# Reshaping a minibinder against a Neptuniibacter nuclear transport factor 2 family protein

Our target was a nuclear transport factor 2 family protein from unclassified Neptuniibacter: MDNWLSEYALALSQLNSENLSELSMHLADEVEFRDPFTHTFTHAEFIQVLDDMFNRLDDVRFDIHSHIQSDHMGVLQWTFYASNKYTGEIKFDGMSQVFADQEGKVTYHCDYWDASALMEKVPLMGRVIGFMRKRMSHQKAQV

We began with this 80-residue minibinder: SPDELLTPEEFKELFRELKRAAEEEARRQGFDPDEIRRKLDEAERMVNRFVDDKVRRGEELTFGDFMFQAIKVFIVVFAN

Here is the predicted structure of the unmutated complex.
Amino acid sequence: MDNWLSEYALALSQLNSENLSELSMHLADEVEFRDPFTHTFTHAEFIQVLDDMFNRLDDVRFDIHSHIQSDHMGVLQWTFYASNKYTGEIKFDGMSQVFADQEGKVTYHCDYWDASALMEKVPLMGRVIGFMRKRMSHQKAQV
Amino acid sequence: SPDELLTPEEFKELFRELKRAAEEEARRQGFDPDEIRRKLDEAERMVNRFVDDKVRRGEELTFGDFMFQAIKVFIVVFAN
Repeated sequence: MDNWLSEYALALSQLNSENLSELSMHLADEVEFRDPFTHTFTHAEFIQVLDDMFNRLDDVRFDIHSHIQSDHMGVLQWTFYASNKYTGEIKFDGMSQVFADQEGKVTYHCDYWDASALMEKVPLMGRVIGFMRKRMSHQKAQV
Repeated sequence: SPDELLTPEEFKELFRELKRAAEEEARRQGFDPDEIRRKLDEAERMVNRFVDDKVRRGEELTFGDFMFQAIKVFIVVFAN
């Protein structure tokens, strides 16, 4: 169980729209990925999530600040950067819990970050929340 | 209540209502209406797929599902 986390962290820090296949070399076929909004169960699904991200956002970058490995488990600490014309600049800190198999292939990757930091950058989100709250209020008023 | 059951058609219609409200708000804020419509059409396709998948699996649809999906698809089409 060598430096699988360091190699993975380096791959993530160098990730871009042109080298997603290089990240694939670090992943098990049935890698499970999670974040606040997404849950996938295969290598192909995880790569698709990343590809979609690069297609929708500009200047995407993960700045990996530190990592700690304990056998098959690892933790990454990072800052995510991106932008587009709808959200403006996006920047938030996060952490990942990662597990690897005996060959050093990642089998589980879970991102933890504050979803509200992203939600406040999304256009029209206040209207979406207001719409749902209004429907909840009408239900309660039916006495 | 988040536990309220919605038929597949009620779920999809509720999202269309939200989409119309969002388009109106986008106009008030000065967004390009054609770009916003394309984004919201994509969001609607994502919602419709979610509903179809739930039906295929024989699973129920709730208002809680609607709330989470509405937030998710807006995040996806604008920021992810």

Let me show you around the site. The target offered a hydrophobic, largely helical stretch from L118 to M136, with a loop at V122, P123 and L124. Nearby lay its aromatic F37 and Y86 and its basic R56, K85, R127 and R135. The binder met this surface with helix 3, flanked by helices 1 and 2.

Every structure and effect I describe came from computation, with nothing measured at the bench. Each mutant was compared with the working design, meaning the best one so far.

## 1. S1->W + I71->L + I75->M

The backbone of binder S1 hydrogen-bonded to target Q139. On helix 3, I71 lay against target M119, M125, I129 and M132, and I75 against target F37, L118, M119 and V122.

The mutant ranked far lower. It had no reliable pose, so I can only suspect that these hydrophobic pockets were sensitive to shape.

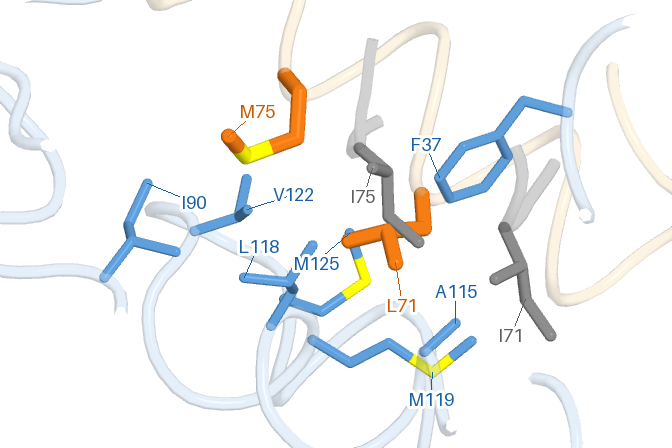
I71->L and I75->M near target F37, M119 and M125, with old side chains gray, new ones orange and target residues blue. Dashes in these pictures mark polar contacts in a single prediction; a bond that most other predictions lack is treated as absent in the text.

## 2. S1->V + P2->S + L18->K

Beside S1 and its bond to target Q139, binder P2 rested on target M136. In helix 1, L18 covered target V128 and F131.

The predicted effect was strongly negative, and the binder could not be placed with confidence. Burying a lysine's charge may have contributed.

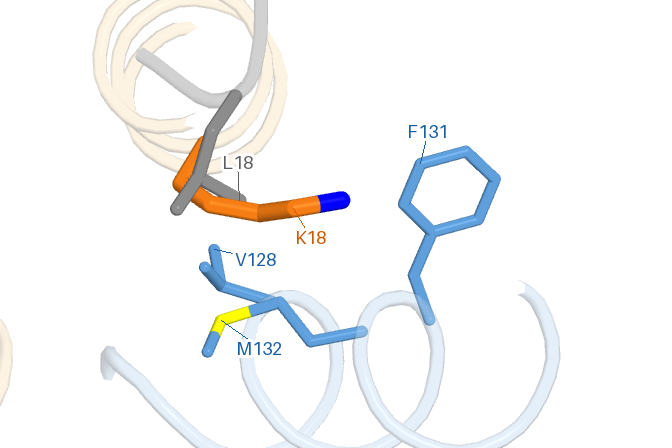
L18->K beside target V128, F131 and M132.

## 3. L18->A + F63->W + F78->Y

Binder L18 touched target V128 and F131. At opposite ends of helix 3, F63 met target M132, R135 and M136, while F78 met target Y86, V122 and P123 and bonded through its backbone to target N84.

This one came out far behind in the prediction, with no dependable complex. Alanine may have left a gap, or the enlarged rings may have crowded their neighbors.

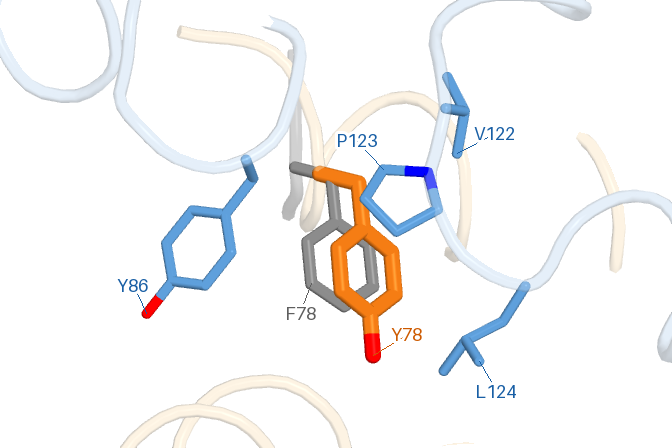
F78->Y overlaid on the earlier pose, near target Y86, V122 and P123.

## 4. L14->V + F66->L + I71->L

Binder L14 in helix 1 and F66 in helix 3 both leaned on target F131, and I71 sat among the target's methionines.

The changes were predicted to impair binding severely, and the pose became uncertain. All three positions stayed hydrophobic, which suggests that greasiness alone was insufficient.

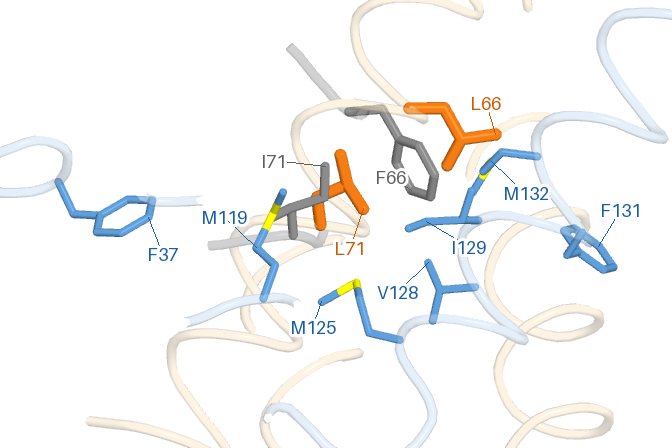
I71->L and F66->L near target M125, F131 and M132.

## 5. R56->E + V76->Y + A79->P

The binder's own R56, in helix 2, had no lasting target contact. In helix 3, V76 grazed the target's R56, and A79 touched target L118.

The mutant scored far below the working design and yielded no trustworthy pose. Proline lacks a backbone amide hydrogen and may have disturbed the helix end.

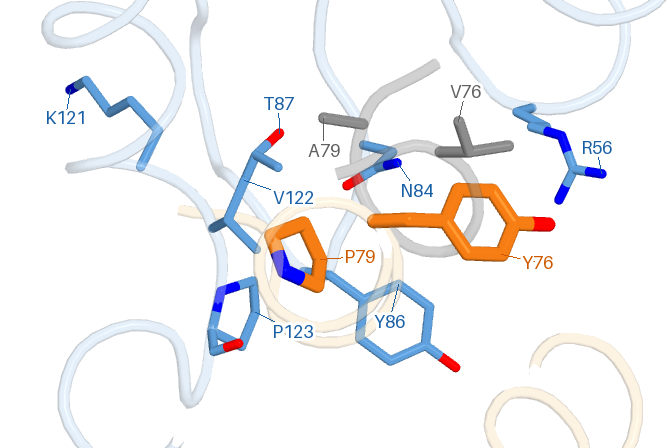
A79->P and V76->Y overlaid on the earlier pose, near target R56, N84 and Y86.

## 6. A22->V + V77->A + A79->L

Binder A22, in helix 1, only brushed target L124. In helix 3, V77 just reached target R56, and A79 rested on target L118.

Together these were predicted to improve binding, and the mutant became the working design. V22 now pressed against target L124, L79 reached target R56 and N84, and binder F74 picked up target V122 and M125. Larger side chains plausibly filled spare room, outweighing a lost salt bridge from binder E42 to target R56, though no single change can take the credit.

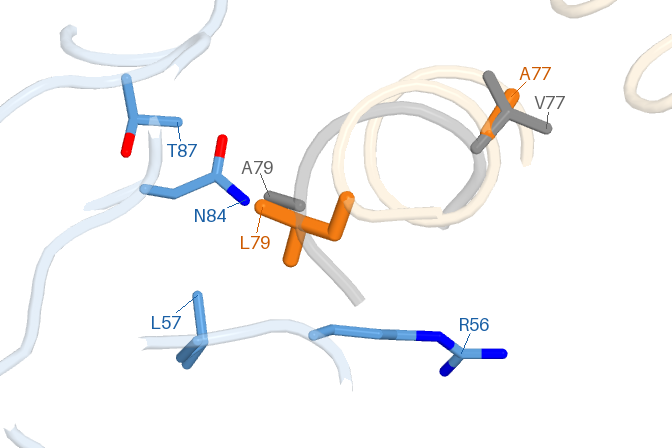
A79->L and V77->A near target R56, L57 and N84, with the old binder overlaid on the new pose.

## 7. Q29->L + K39->R + L79->G

Binder Q29 skimmed target L124 from helix 1, K39 lay on target Y86 from helix 2, and L79 met target R56 and N84.

The prediction put this mutant far behind, its placement unresolved. Glycine removes the side chain and loosens helices, making it my first suspect.

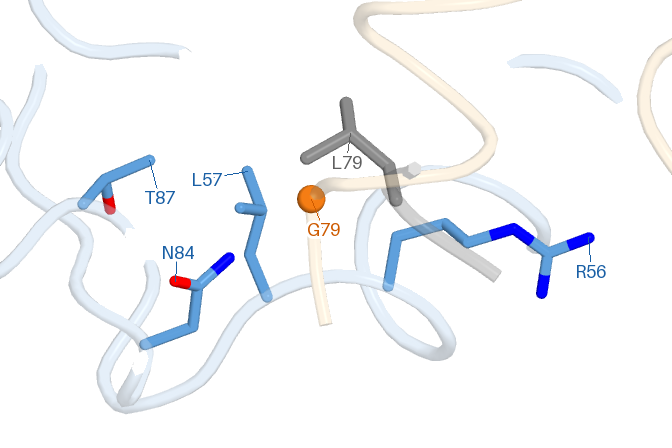
L79->G beside target R56, L57 and N84.

## 8. A21->E + R56->A + N80->S

Binder A21, in helix 1, lightly touched target R127 and F131. The binder's R56 had no steady partner, and its terminal N80 hydrogen-bonded to target R56.

The ranking hardly moved, and the changes were set aside. E21 settled against both neighbors and formed a salt bridge with target K134, while S80 lost the hydrogen bond. Gains and losses may have cancelled.

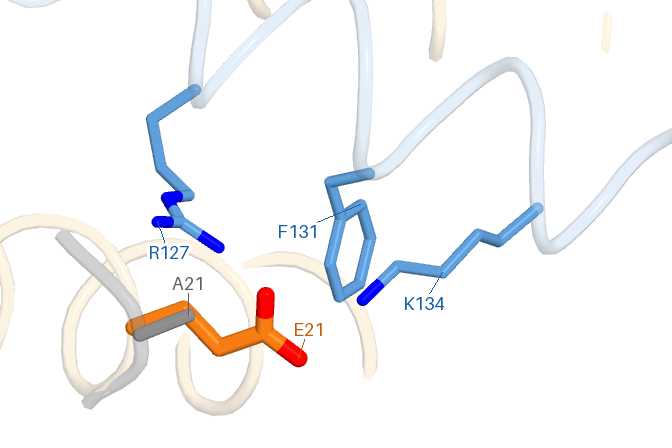
A21->E beside target R127, F131 and K134.

## 9. L18->V + M67->L + A70->V

Binder L18 covered target V128 and F131. In helix 3, M67 lay on target M132 and M136, and A70 grazed that same M132.

The predicted effect was negative. V18 and L67 kept their partners and V70 engaged target M132, but binder F66 lost target F131 and binder I71 lost target I129. Redistributing bulk perhaps unsettled the surrounding packing.

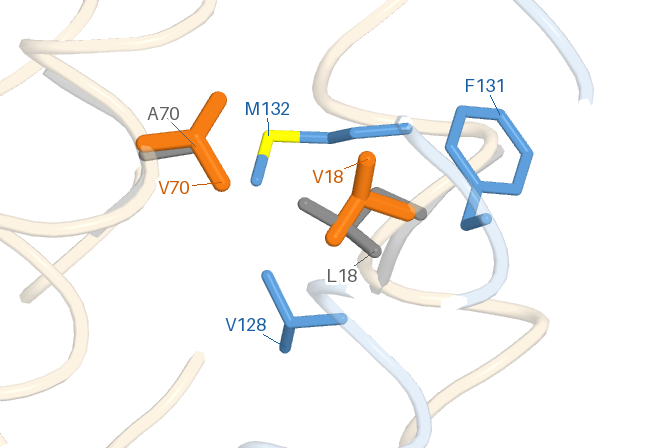
L18->V and A70->V near target V128, F131 and M132.

## 10. E4->D + K39->Y + I75->V

In the binder's opening loop, E4 formed a salt bridge with target R135. K39 rested on target Y86, and I75 on target F37 and M125.

This combination ranked lower. D4 lost the bridge, Y39 scarcely reached target Y86, and V75 traded target M125 for L118 and V122. Binder F74 also let go of target V122 and L124, so the fit probably loosened in several places.

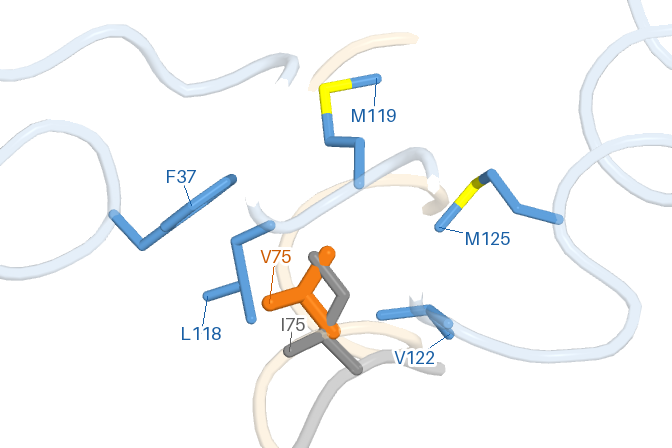
I75->V among target F37, L118, V122 and M125.

## 11. V22->Q + F78->Y + L79->D

Binder V22 touched target L124, F78 nestled between target Y86 and the V122 to L124 loop, and L79 met target R56 and N84.

Predicted binding was badly impaired, with no convincing pose. Making three hydrophobic contacts more polar likely cost more than aspartate could recover from the target's arginine.

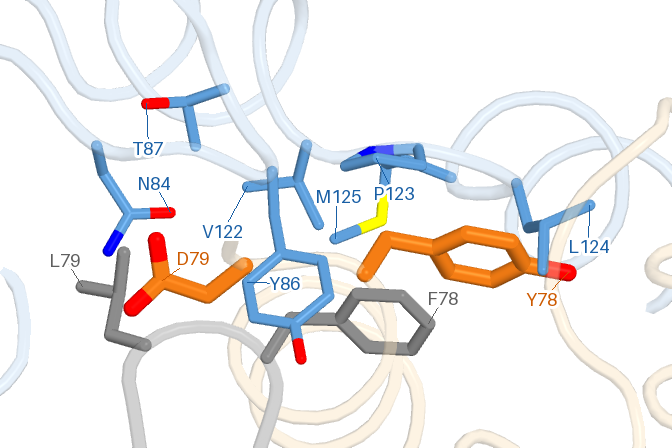
F78->Y and L79->D overlaid on the earlier pose, near target N84, Y86 and P123.

## 12. E4->M + F78->Y + N80->Q

Binder E4 paired with target R135, F78 lay against target Y86 and the loop, and N80 hydrogen-bonded to target R56.

The result scored far below the working design. M4 lay on target Q139 and Q80 on target R56, with both polar bonds gone, and Y78 lost target L124. Every mutant with Y78 had fared badly, hinting that its hydroxyl was unwelcome, although it never came alone.

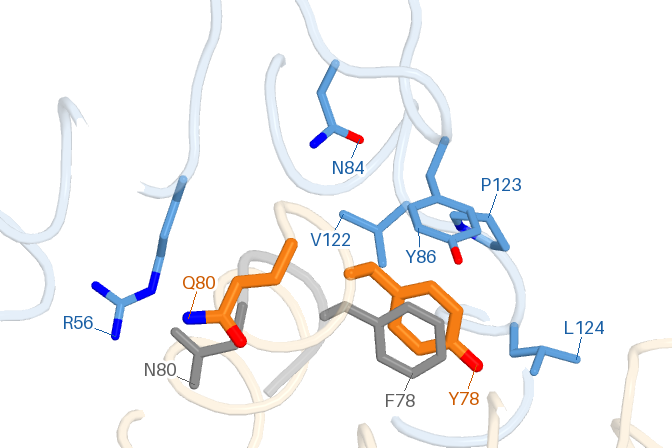
F78->Y and N80->Q near target R56, Y86 and L124.

## 13. E4->A + F78->I + L79->K

Again binder E4 bridged to target R135, F78 sat by target Y86, and L79 leaned on target R56 and N84.

The predicted effect was large and negative, leaving no pose to interpret. Isoleucine may have been a poor substitute for a flat ring, and target R56 could have repelled the lysine.

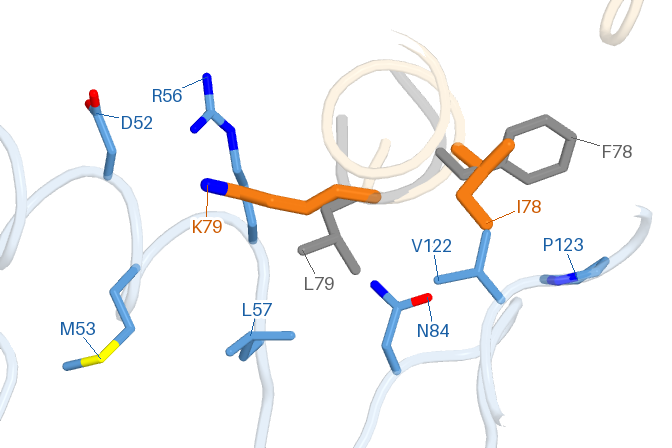
F78->I and L79->K overlaid on the earlier pose, near target R56, N84 and V122.

## 14. A21->M + F68->Y + K72->R

Binder A21 brushed target R127 and F131. In helix 3, F68 grazed target P36, while K72 lay on target F37 and hydrogen-bonded to its backbone.

The mutant came out behind in the prediction. Yet M21 packed more closely, Y68 bonded to the backbone of target P36, and R72 preserved the lysine's contacts. Only binder A26 lost its partner, target L124, so the contacts explain little.

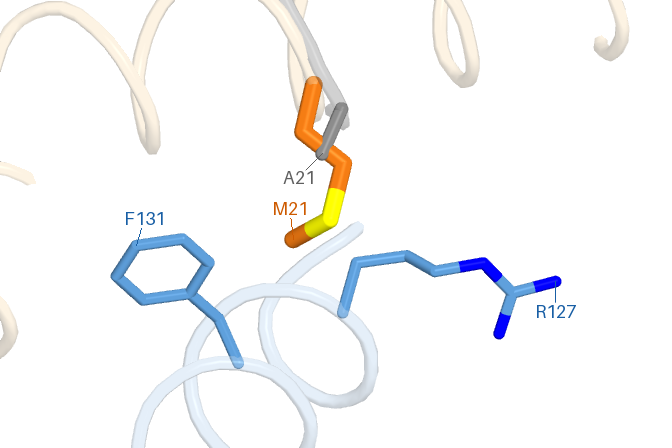
A21->M beside target R127 and F131.

## 15. E13->Q + V76->D

Neither binder E13, in helix 1, nor V76, in helix 3, touched the target consistently in the working design.

The pair ranked higher and was carried forward. D76 formed a salt bridge with target R56, binder F68 gained target F37, and Q13 remained unengaged. The new charge pair is the likelier cause, though the changes were not separated.

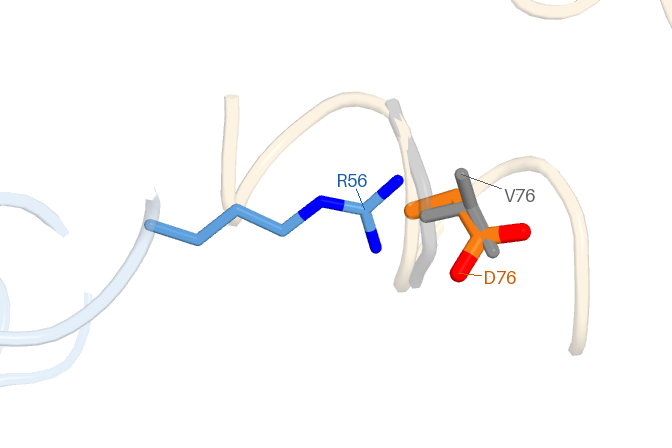
V76->D beside target R56.

## 16. E25->K + Q29->K + F63->L

In the binder's helix 1, E25 lay along target L124 and R127, and Q29 skimmed target L124. F63 covered target R135 and M136.

The predicted effect was about neutral, so the working design stood. K25 and L63 kept the same partners, while K29 made no steady contact. Positions 25 and 63 apparently accepted other side chains offering similar hydrocarbon surface.

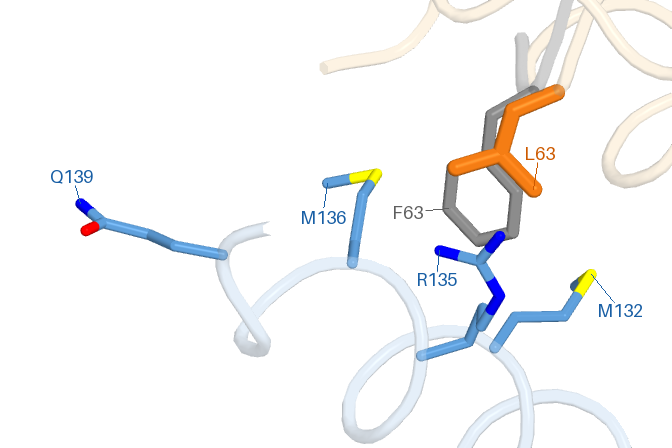
F63->L near target M132, R135 and M136.

## 17. E9->D + K39->I + Q69->H

Binder E9 in helix 1 and Q69 in helix 3 had no regular target partners. K39 rested on target Y86.

This mutant scored above the working design and replaced it. I39 still lay on target Y86, and D9 and H69 stayed off the interface. Isoleucine may have suited the ring while removing positive charge near a basic surface, but the unchanged contacts cannot settle that.

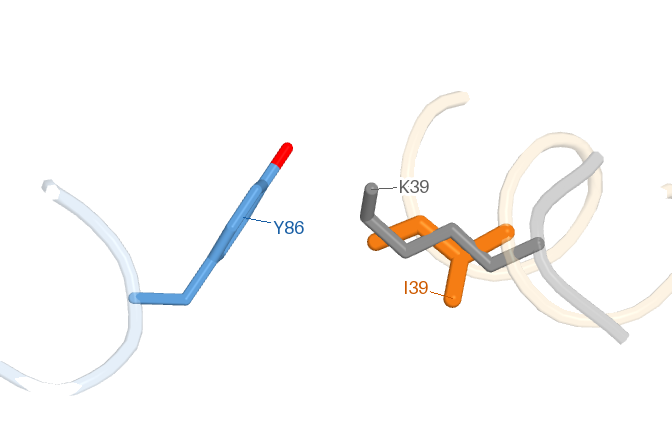
K39->I beside target Y86.

## 18. L18->M + K72->R + D76->N

Binder L18 covered target V128 and F131, K72 by now only brushed target F37 and T38, and D76 paired with target R56.

The mutant fell far behind in the prediction. M18 kept its partners and R72 bonded to the backbone of target F37, but neutral N76 lost the salt bridge. Binder L79 also left target R56, and binder F68 left target F37. Releasing that arginine probably mattered.

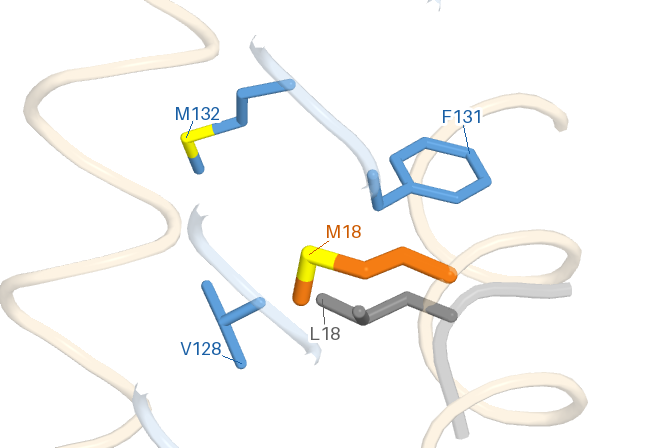
L18->M near target V128, F131 and M132.

## The resulting design and its lessons

The best design was mutant 17, which ranked far above the start with a confidently predicted interface. It carried E9->D + E13->Q + A22->V + K39->I + Q69->H + V76->D + V77->A + A79->L.

Here is its sequence: SPDELLTPDEFKQLFRELKRAVEEEARRQGFDPDEIRRILDEAERMVNRFVDDKVRRGEELTFGDFMFHAIKVFIDAFLN

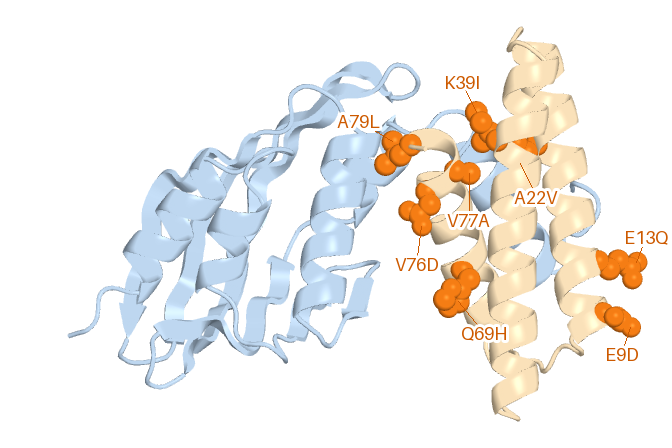
The final complex, with the target pale blue, the binder pale orange and side chains differing from the start as orange spheres.

So what did this target want? The changes came in groups, so lessons about single positions are inferences. The predictions favored a hydrophobic face on binder helix 3, with M67, I71, F74 and I75 against the target's methionine-rich stretch and F78 between target Y86 and the loop. From helix 1, they favored L18 over target V128 and F131.

Around that core, they favored aliphatic side chains: V22 on target L124, I39 on target Y86, and L79 by target R56, L57 and N84. Acids suited the basic rim, with D76 facing target R56, E4 facing target R135 and E35 facing target K85.

The predictions went against mutants that replaced binder L18, I71, I75 or F78, even conservatively, put proline, glycine or a charge at position 79, or gave up the salt bridges of E4 and D76. Extra contacts alone did not ensure a higher ranking. The designs that advanced kept the core side chains and refined their surroundings.